User: The target is a (2Fe-2S) ferredoxin domain-containing protein from Acidobacteriota, and the binder is an antibody Fv.
Target sequence: MSKLRKLSAHVLVCNHITCLRRGGKASAKTLKRALKDRDLSAQVLVTKVKCLDQCGRGPVMVVYPDGVWYGGVDEETARAIVREHLEEGHAVEKRVLHDMRDGEKK
Starting heavy and light chains: VH: EVQLVQSGAEVKKPGESLKISCKGSGYDFTYSSMGWVRQMPGKGLEWMGIIDFRNSDTRYSPSFQGQVTISADKSISTAYLQWSSLKASDTAMYYCARLAPIIKAYVFWGQGTLVTVSS VL: DIVMTQSPDSLAVSLGERATINCKSSQSVYNSNIGRNLLAWYQQKPGQPPKLLIYWASTRLSGVPDRFSGSGSGTDFTLTISSLQAEDVAVYYCQQNNELPATFGQGTKVEIK

The two are predicted to dock like this:
């Protein structure tokens, strides 16, 4: 059974030096730990990318397919993304930079 | 804080119409699906149907198809459950519940709306 | 429609003892696209809405005490309360969400002996 078939979400984590200096490595590690602790690791892929072009608001993470962009993602926020967005199904509104779904409204 | 707040209890007579509501707050419900669950007095939970706020796609349990109307107004984050002609057998507690899309389970529930239909 | 049958209908257990509730589905609730059994357990206390405890047959929702555990696959599932507490007096429901309608079991009432 392909792991790709099981994916329900894809989290992109900015790995640019600016985000890393703001604690992005710890936040990414915490995100992955929280996913494992809630048995979500098979459904959620975490990919580190070089830059998401928003590092002035870093650490930055983006959750797909929803298209929700987060800034200021410290470890507490990373835990909240897993609990609230990925498990409970609602954005961590306090940290949202942009929600790409806003453009889908008619 | 994410909340689902339902309209208040209703006392009705057979043949009357009724529309009850479930308003979501604490996040943007535009991208949510909202289910409705009936619980008759002293009985278990019955899944009635679900509506997707984004496109108003609505699915009903066969037991409730044609018996109720589920609708939504996404501009005010509100889902509705509606009867055109109530029966005494519609006496029940009605819950709304929000489907969590990844885990496919209902995490947030409204407080319930008690509907009493009697002559 | 997938019929969900719970057993027993009611259960009396002493404080600190194990409570076991079974749920059987008329068809498999395993979803091959997700790789999970789409089976949930809910707790309902008197005068309250249901509360999700377990999803995917065995995964506890965040904030649910460790004494609650779920197991099983395919058509046979179990909710276990390893050490019953007074606040666990409730009716427990299984539900499948593998196909619509997302049917519930009839419920199991748990009481203190």
């Amino acid at each position: 059974m392909s792991k790709l078939r099981k994916l329900s979400a894809h989290v992109l984590v900015c790995n640019h030096i600016t985000c890393l200096r703001r604690g992005g490595k710890a936040s990414a590690k915490t995100l992955k730990r929280a996913l494992k602790d809630r048995d979500l690791s098979a459904q959620v892929l975490v990919t580190k990318v070089k830059c998401l072009d928003q590092c002035g608001r870093g650490p930055v993470m983006v959750v797909y397919p929803d298209g929700v962009w987060y800034g200021g993602v410290d470890e507490e926020t990373a835990r909240a993304i897993v609990r609230e967005h990925l498990e409970e199904g609602h954005a961590v509104e306090k940290r949202v930079l942009h929600d790409m779904r806003d453009g889908e409204k008619k | 804080e994410v909340q689902l707040v339902q309209s208040g209890a209703e006392v009705k007579k057979p043949g009357e119409s009724l529309k009850i509501s479930c308003k979501g707050s604490g996040y943007d419900f535009t991208y949510s699906s909202m289910g409705w669950v009936r619980q008759m007095p002293g009985k278990g939970l019955e899944w009635m149907g679900i509506i997707d706020f984004r496109n108003s796609d609505t699915r009903y349990s066969p037991s409730f198809q044609g018996q109720v109307t589920i609708s939504a107004d996404k501009s005010i984050s509100t889902a509705y459950l509606q009867w055109s002609s109530l029966k005494a057998s519609d006496t029940a507690m009605y819950y709304c519940a929000r489907l969590a899309p990844i885990i496919k389970a209902y995490v947030f529930w409204g407080q319930g709306t008690l509907v009493t239909v009697s002559s | 429609d997938i019929v969900m049958t719970q057993s027993p209908d009611s259960l009396a257990v002493s404080l600190g003892e194990r409570a076991t509730i079974n749920c059987k589905s008329s068809q498999s609730v395993y979803n091959s696209n997700i790789g999970r059994n789409l089976l949930a357990w809910y707790q309902q206390k008197p005068g309250q809405p249901p509360k999700l405890l377990i999803y995917w047959a065995s995964t506890r929702l965040s904030g649910v005490p460790d004494r609650f555990s779920g197991s099983g696959s395919g058509t046979d599932f179990t909710l276990t309360i390893s050490s019953l507490q007074a606040e666990d007096v409730a009716v427990y429901y299984c539900q499948q969400n593998n196909e619509l309608p997302a049917t519930f079991g009839q419920g199991t009432k748990v009481e203190i002996k």
Residues are numbered sequentially along each chain. Structures and changes in binding alike are predicted, not measured. What would you expect if heavy P101I/light R60F were applied to this starting design, the current lead?

Model: Expect much weaker binding, according to the prediction. Heavy P101, in CDR3, packs against target G89, and I101 makes no lasting contact there. In light CDR2, F60 gains a backbone H-bond to target R38, but neighboring light S62 loses its own backbone H-bond to E87. The lost proline contact may matter, though the two mutations can't be separated. The lead stays as it was.

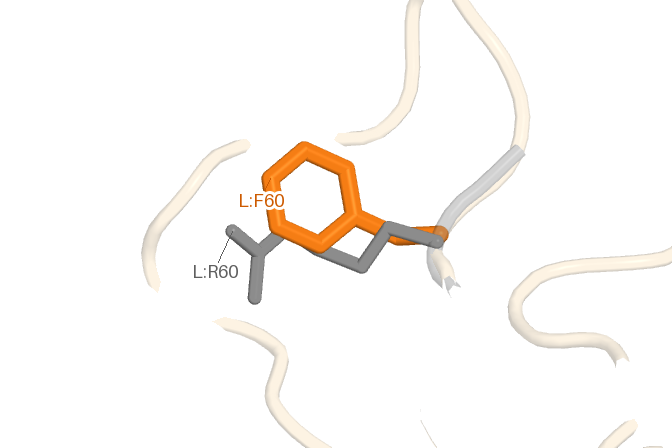
Light R60F, with the old side chain in gray and the new one in orange; no target residue, which would be blue, is close enough to be drawn. In every panel, a dashed line is a polar contact in that particular model; a bond that most other predictions lack is treated as absent in the text.

User: Is the interaction with the target likely to be reinforced by light Y30F/Y55D?

Model: No, it is predicted to be left about as it is. Light position 30, in CDR1, touches nothing on the target before or after. Framework Y55 H-bonds to target E87 and the backbone of R38, and packs on E87. D55 gives all that up and sits near E87 with the same negative charge, while heavy I103 also loses its packing on E87. That looks costly, so the contacts don't explain the flat result. The mutations aren't carried forward.

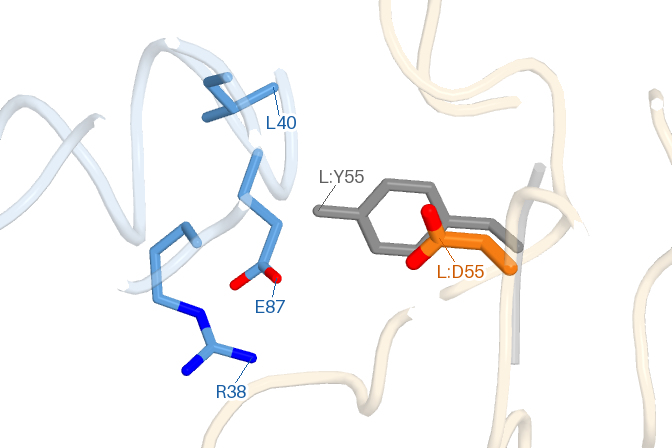
Light Y55D, drawn with target R38, L40 and E87.

User: Assess whether the heavy Y27Q/Y31W variant is likely to gain or lose affinity for the target.

Model: It is predicted to gain affinity. Both positions are in heavy CDR1. Y27 packs on target H90 and E93; Q27 keeps those contacts, adds A91, and H-bonds through its side chain to E93 and the backbone of A91. W31 drops Y31's H-bonds to R101 and D102 but packs on R101 and E104. A polar side chain at 27 probably suits this mixed surface, though the gain belongs to the pair. This candidate becomes the current lead.

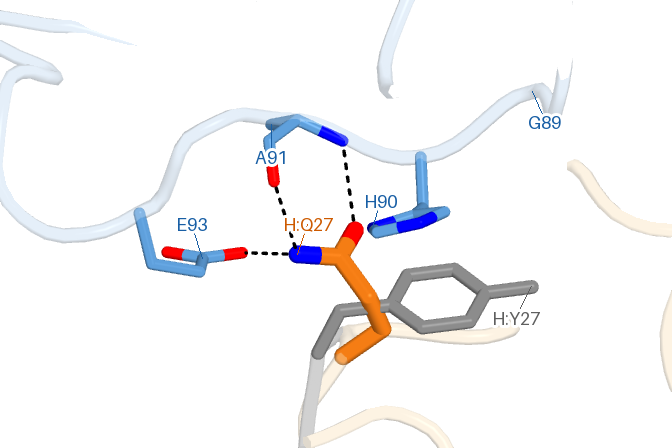
Heavy Y27Q, drawn with target G89, H90, A91 and E93.

User: Does heavy Q27K/light N33Y leave binding unchanged?

Model: Yes, roughly unchanged, by prediction. Heavy K27 leaves target H90, A91 and E93 and forms a salt bridge with D102 instead. Heavy D28 moves too, trading its salt bridge with K105 for one with R101. In light CDR1, Y33 packs on target R5, which N33 only grazes. New charge pairing may simply be paying for the lost contacts. The lead keeps Q27 and N33.

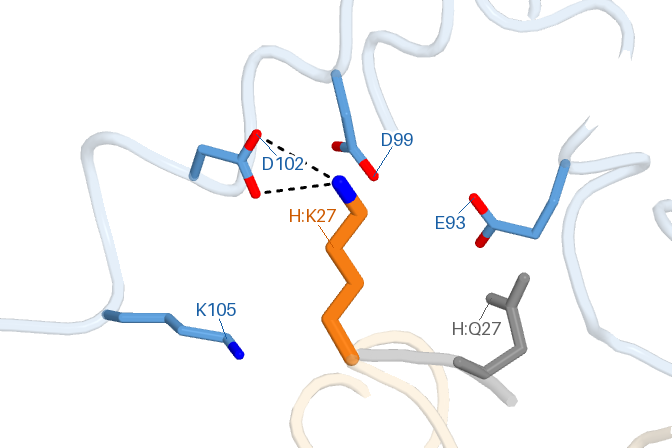
Heavy Q27K, with the old binder laid onto the new pose and target E93, D99, D102 and K105 drawn.

User: Give me a call on heavy T30D/F108Y: keep, cut, or indifferent?

Model: Cut; binding is predicted to worsen. In CDR1, D30 gains a salt bridge with target K105, but neighboring heavy D28 loses its own. In CDR3, Y108 keeps F108's packing on target E88 and H90 and adds an H-bond to E88. Heavy Q27 loses its packing on H90. The two acids may be competing for one lysine, which would cancel the gain but doesn't fully account for a drop. The lead is unchanged.

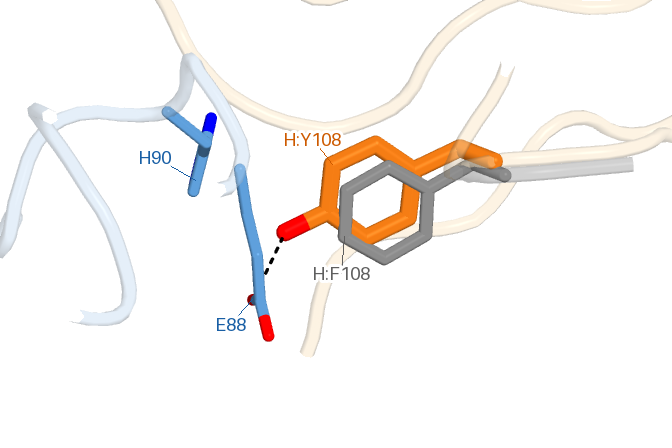
Heavy F108Y, drawn with target E88 and H90.

User: What would you expect if heavy V107L/light Y55F were applied to the current lead?

Model: Expect stronger binding, as modelled. Heavy L107, in CDR3, packs on target E88 just as V107 does. Light F55 keeps the packing on E87 but gives up Y55's H-bonds to E87 and the backbone of R38. Elsewhere, heavy R98 and P101 pack on G89 and light R36 packs on Q43, while heavy A100 loses E88. Larger, greasier side chains may fill this part of the interface better, but credit can't be divided. Both mutations join the current lead.

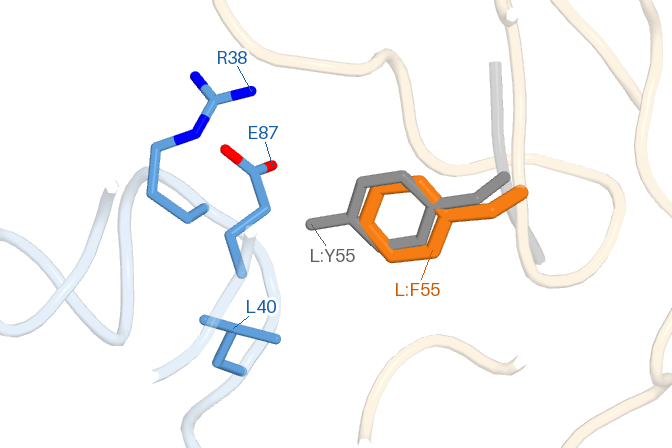
Light Y55F, drawn with target R38, L40 and E87.

User: Is the interaction likely to be reinforced by heavy L107K/light T59D?

Model: No, it is predicted to be badly undermined. In the lead, heavy L107 packs on target E88, and light T59, in CDR2, packs on and H-bonds to D39. With both mutations the model settles on no reliable arrangement, so there are no new contacts to read. An acid at light 59 would face the acidic D39, and that repulsion is a plausible cause. K107 might have been expected to suit E88, so its share is unclear. The lead stands.

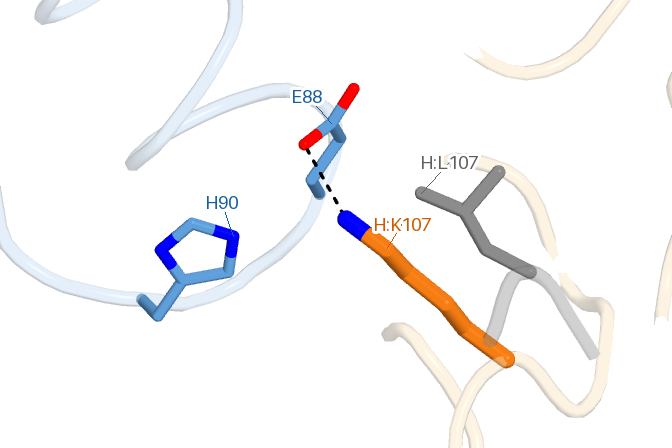
Heavy L107K, drawn with target E88 and H90.

User: Assess whether the heavy D28N/light L61K variant is likely to gain or lose affinity.

Model: Likely neither; predicted affinity holds. Heavy D28 has a salt bridge with target K105 but also sits near D102, a like charge. N28 only brushes past both. In light CDR2, L61 packs on E87, whereas K61 packs on E87 and E88 and forms salt bridges with both. A charge pair lost on one side and gained on the other may roughly balance. Neither mutation is carried forward here.

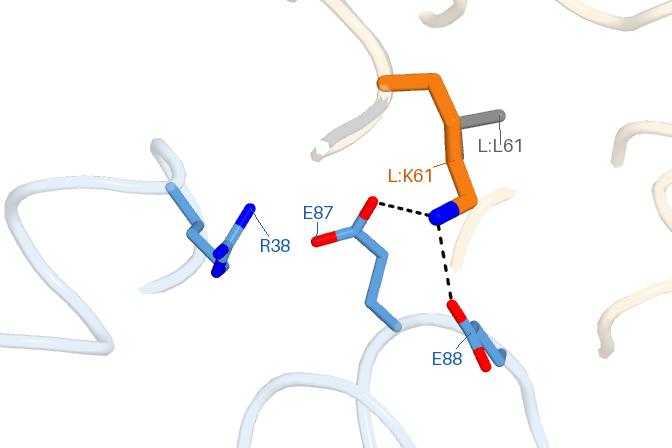
Light L61K, drawn with target R38, E87 and E88.

User: Does heavy I102H/light S32W/G35Y/S62H leave binding unchanged?

Model: No, binding is predicted to go down sharply. Yet heavy H102 still packs on target S8 and L86, and light H62 keeps S62's H-bonds to R38 and E87 while adding one to E88. Light Y35 packs on R5 and K6; W32, like S32, touches nothing. The one listed loss is light I34's packing on Q43. These contacts don't explain so large a fall, and no single mutation can be blamed. The lead is kept.

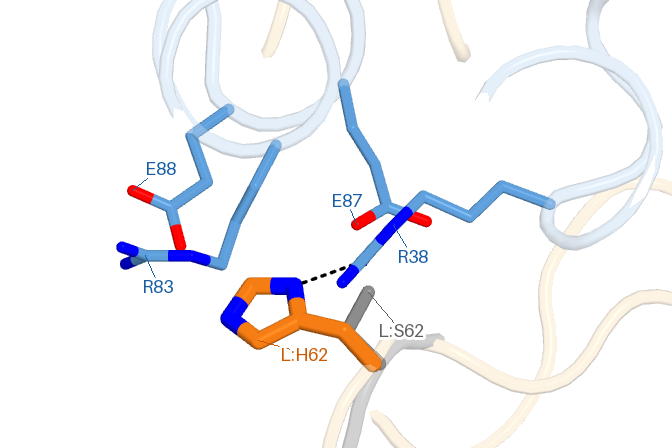
Light S62H, drawn with target R38, R83, E87 and E88.

User: Give me a call on heavy T30S/W31Y with light I34Y/R36K: keep, cut, or indifferent?

Model: Cut; binding is predicted to worsen. Heavy W31 packs on target R101, E104 and K105; Y31 loses K105 but gains an H-bond to the backbone of R101. S30, like T30, barely reaches K105. In light CDR1, Y34 adds an H-bond to S8, while K36 keeps R36's salt bridge with D39 but not its other contacts with D39 and Q43. Losing tryptophan's broad aromatic surface may hurt, though four changes came together. The lead remains.

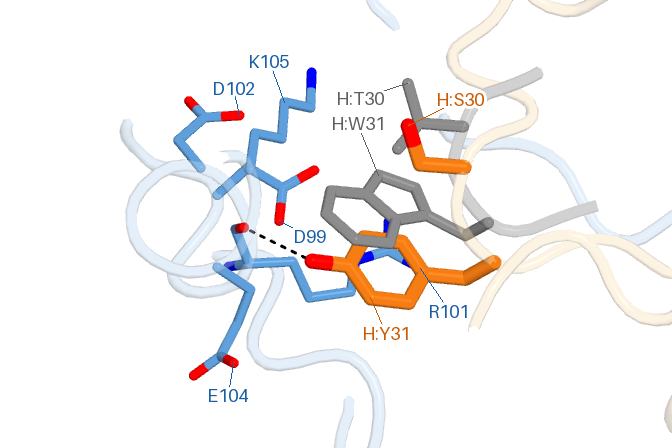
Heavy W31Y and T30S, drawn with target D99, R101, D102, E104 and K105.

User: What would you expect if heavy D28T/I102T were applied?

Model: Expect much weaker binding, by prediction. T28 loses the salt bridge with target K105. In CDR3, T102 swaps I102's packing on S8 and L86 for H-bonds to S8 and the backbone of L86, plus packing on Q43. Nearby, heavy R98 loses its hold on E88 and G89, and heavy R54 loses a salt bridge with E104. Replacing a greasy side chain with a polar one at 102 may cost more than the new H-bonds return. The lead is unchanged.

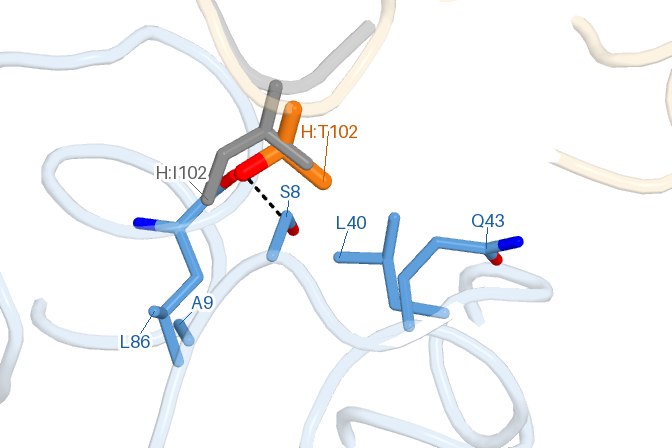
Heavy I102T, drawn with target S8, A9, L40, Q43 and L86.

User: Is the interaction likely to be reinforced by heavy Q27D/light S32R?

Model: No, it is predicted to be undermined. Heavy D27 still packs on target H90, as Q27 does, but its negative charge now lies close to E93. Light R32 gains a backbone H-bond to R5, where S32 has no contact. Heavy R98 loses its packing on G89, and light I34 and R36 lose theirs on Q43. Repulsion between D27 and E93 is a likely contributor. The lead keeps Q27 and S32.

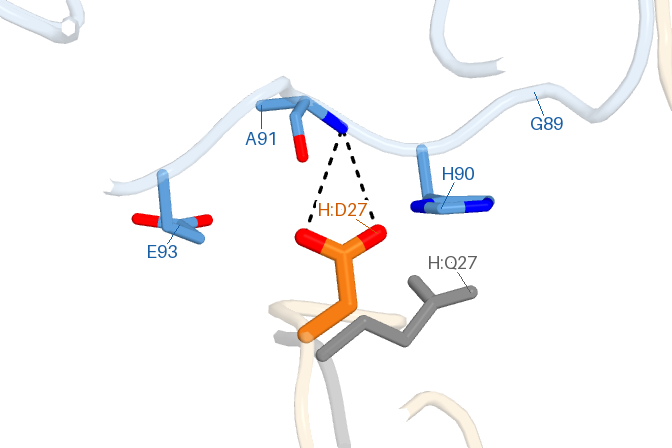
Heavy Q27D, drawn with target G89, H90, A91 and E93.

User: Assess whether heavy P101L with light R36S/F55I/S62Y is likely to gain or lose affinity.

Model: It is predicted to lose a great deal of affinity. Heavy L101 no longer contacts target G89. Light S36 loses every contact R36 makes with D39 and Q43, salt bridge included, and I55 loses F55's packing on E87. Light Y62 still packs on R83 but drops S62's H-bonds to R38 and E87. With so many anchors gone at once, a large fall is unsurprising, but it can't be pinned on one of them. The lead stays.

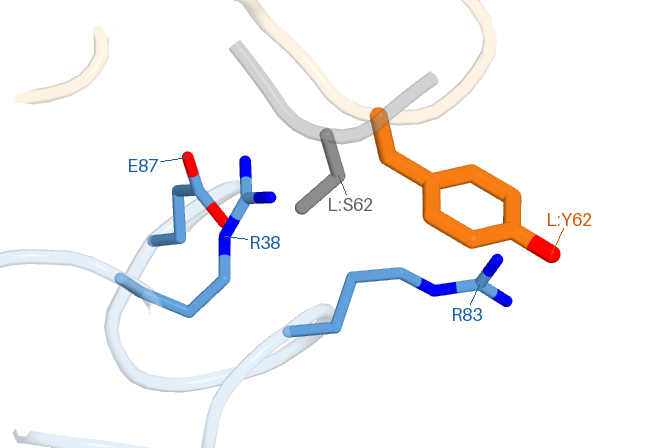
Light S62Y, drawn with target R38, R83 and E87.

User: Does heavy R98K/F108I leave binding unchanged?

Model: No, binding is predicted to go down sharply. Both positions are in CDR3. K98 still H-bonds to the backbone of target E88 and G89 but loses R98's packing on G89. F108 packs on E88 and H90; I108 barely meets H90. On the light chain, I34, F55 and S62 each lose packing. Loss of the aromatic ring at 108 is a reasonable suspect, not a proven one. Neither mutation is kept.

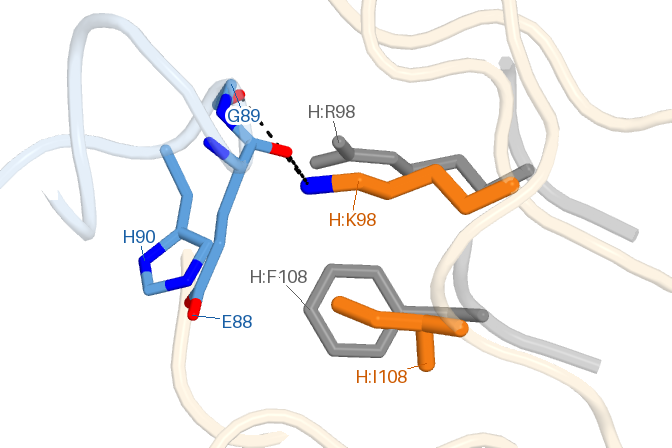
Heavy R98K and F108I, drawn with target E88, G89 and H90.

User: Give me a call on heavy M34L with light S32Y/R36K/L61K: keep, cut, or indifferent?

Model: Keep; binding is predicted to improve. Light Y32 packs on target R5 and H-bonds to it through both side chain and backbone, where S32 makes no contact. K36 keeps the salt bridge with D39 but loses R36's H-bonds and its packing on Q43. K61 adds salt bridges with E87 and E88. Heavy 34 touches nothing either way. The new contacts at 32 and 61 may outweigh what 36 gives up, though the four aren't separated. This becomes the current lead.

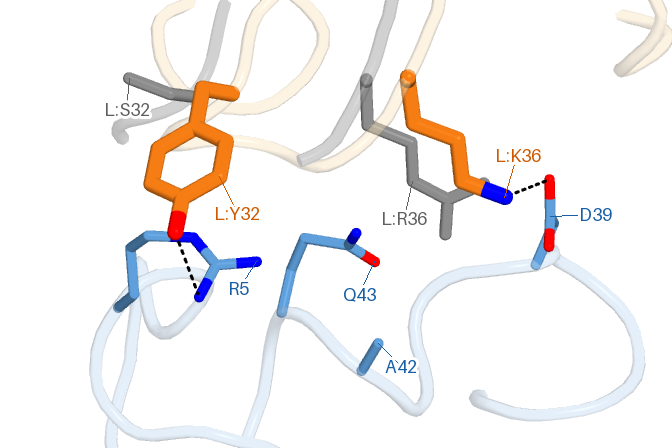
Light R36K and S32Y, drawn with target R5, D39, A42 and Q43.

User: Where does that leave the design?

Model: This lead is the best overall, with predicted binding far better than the start. It carries heavy Y27Q/Y31W/M34L/V107L and light S32Y/R36K/Y55F/L61K.
Final heavy and light chains: VH: EVQLVQSGAEVKKPGESLKISCKGSGQDFTWSSLGWVRQMPGKGLEWMGIIDFRNSDTRYSPSFQGQVTISADKSISTAYLQWSSLKASDTAMYYCARLAPIIKAYLFWGQGTLVTVSS VL: DIVMTQSPDSLAVSLGERATINCKSSQSVYNYNIGKNLLAWYQQKPGQPPKLLIFWASTRKSGVPDRFSGSGSGTDFTLTISSLQAEDVAVYYCQQNNELPATFGQGTKVEIK

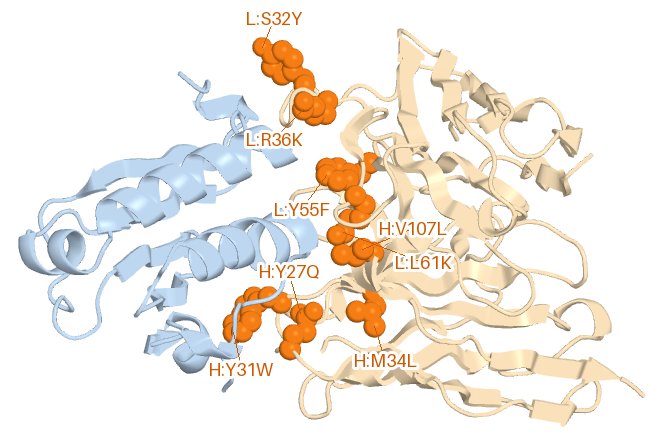
The whole final complex, with the target in pale blue, the binder in pale orange and the side chains that differ from the start as orange spheres.

User: So what does this target want from a binder?

Model: The predictions favor a snug, mostly greasy heavy CDR3 against target S8 and L86 to H90: P101, I102, L107 and F108, with R98 holding the backbone of E88 and G89. Replacements at 101, 102 and 98 appear only in candidates that fall sharply, always alongside other changes. At 108, an aromatic ring looks preferable to isoleucine.

In heavy CDR1, favor a polar, uncharged Q27 near H90 and E93, a broad aromatic W31 over R101, E104 and K105, and an acid at 28 to pair with K105. That last preference is soft, since N28 comes out level alongside K61.

On the light chain, favor Y32 on R5, a basic residue at 36 for D39, F55 against E87, K61 for E87 and E88, and small, polar T59 and S62.

Avoid adding acids beside D39 or E93. Near E87 the case is weaker, because D55 comes out flat. Above all, a new H-bond or salt bridge doesn't guarantee a gain if it disturbs packing or neighboring contacts.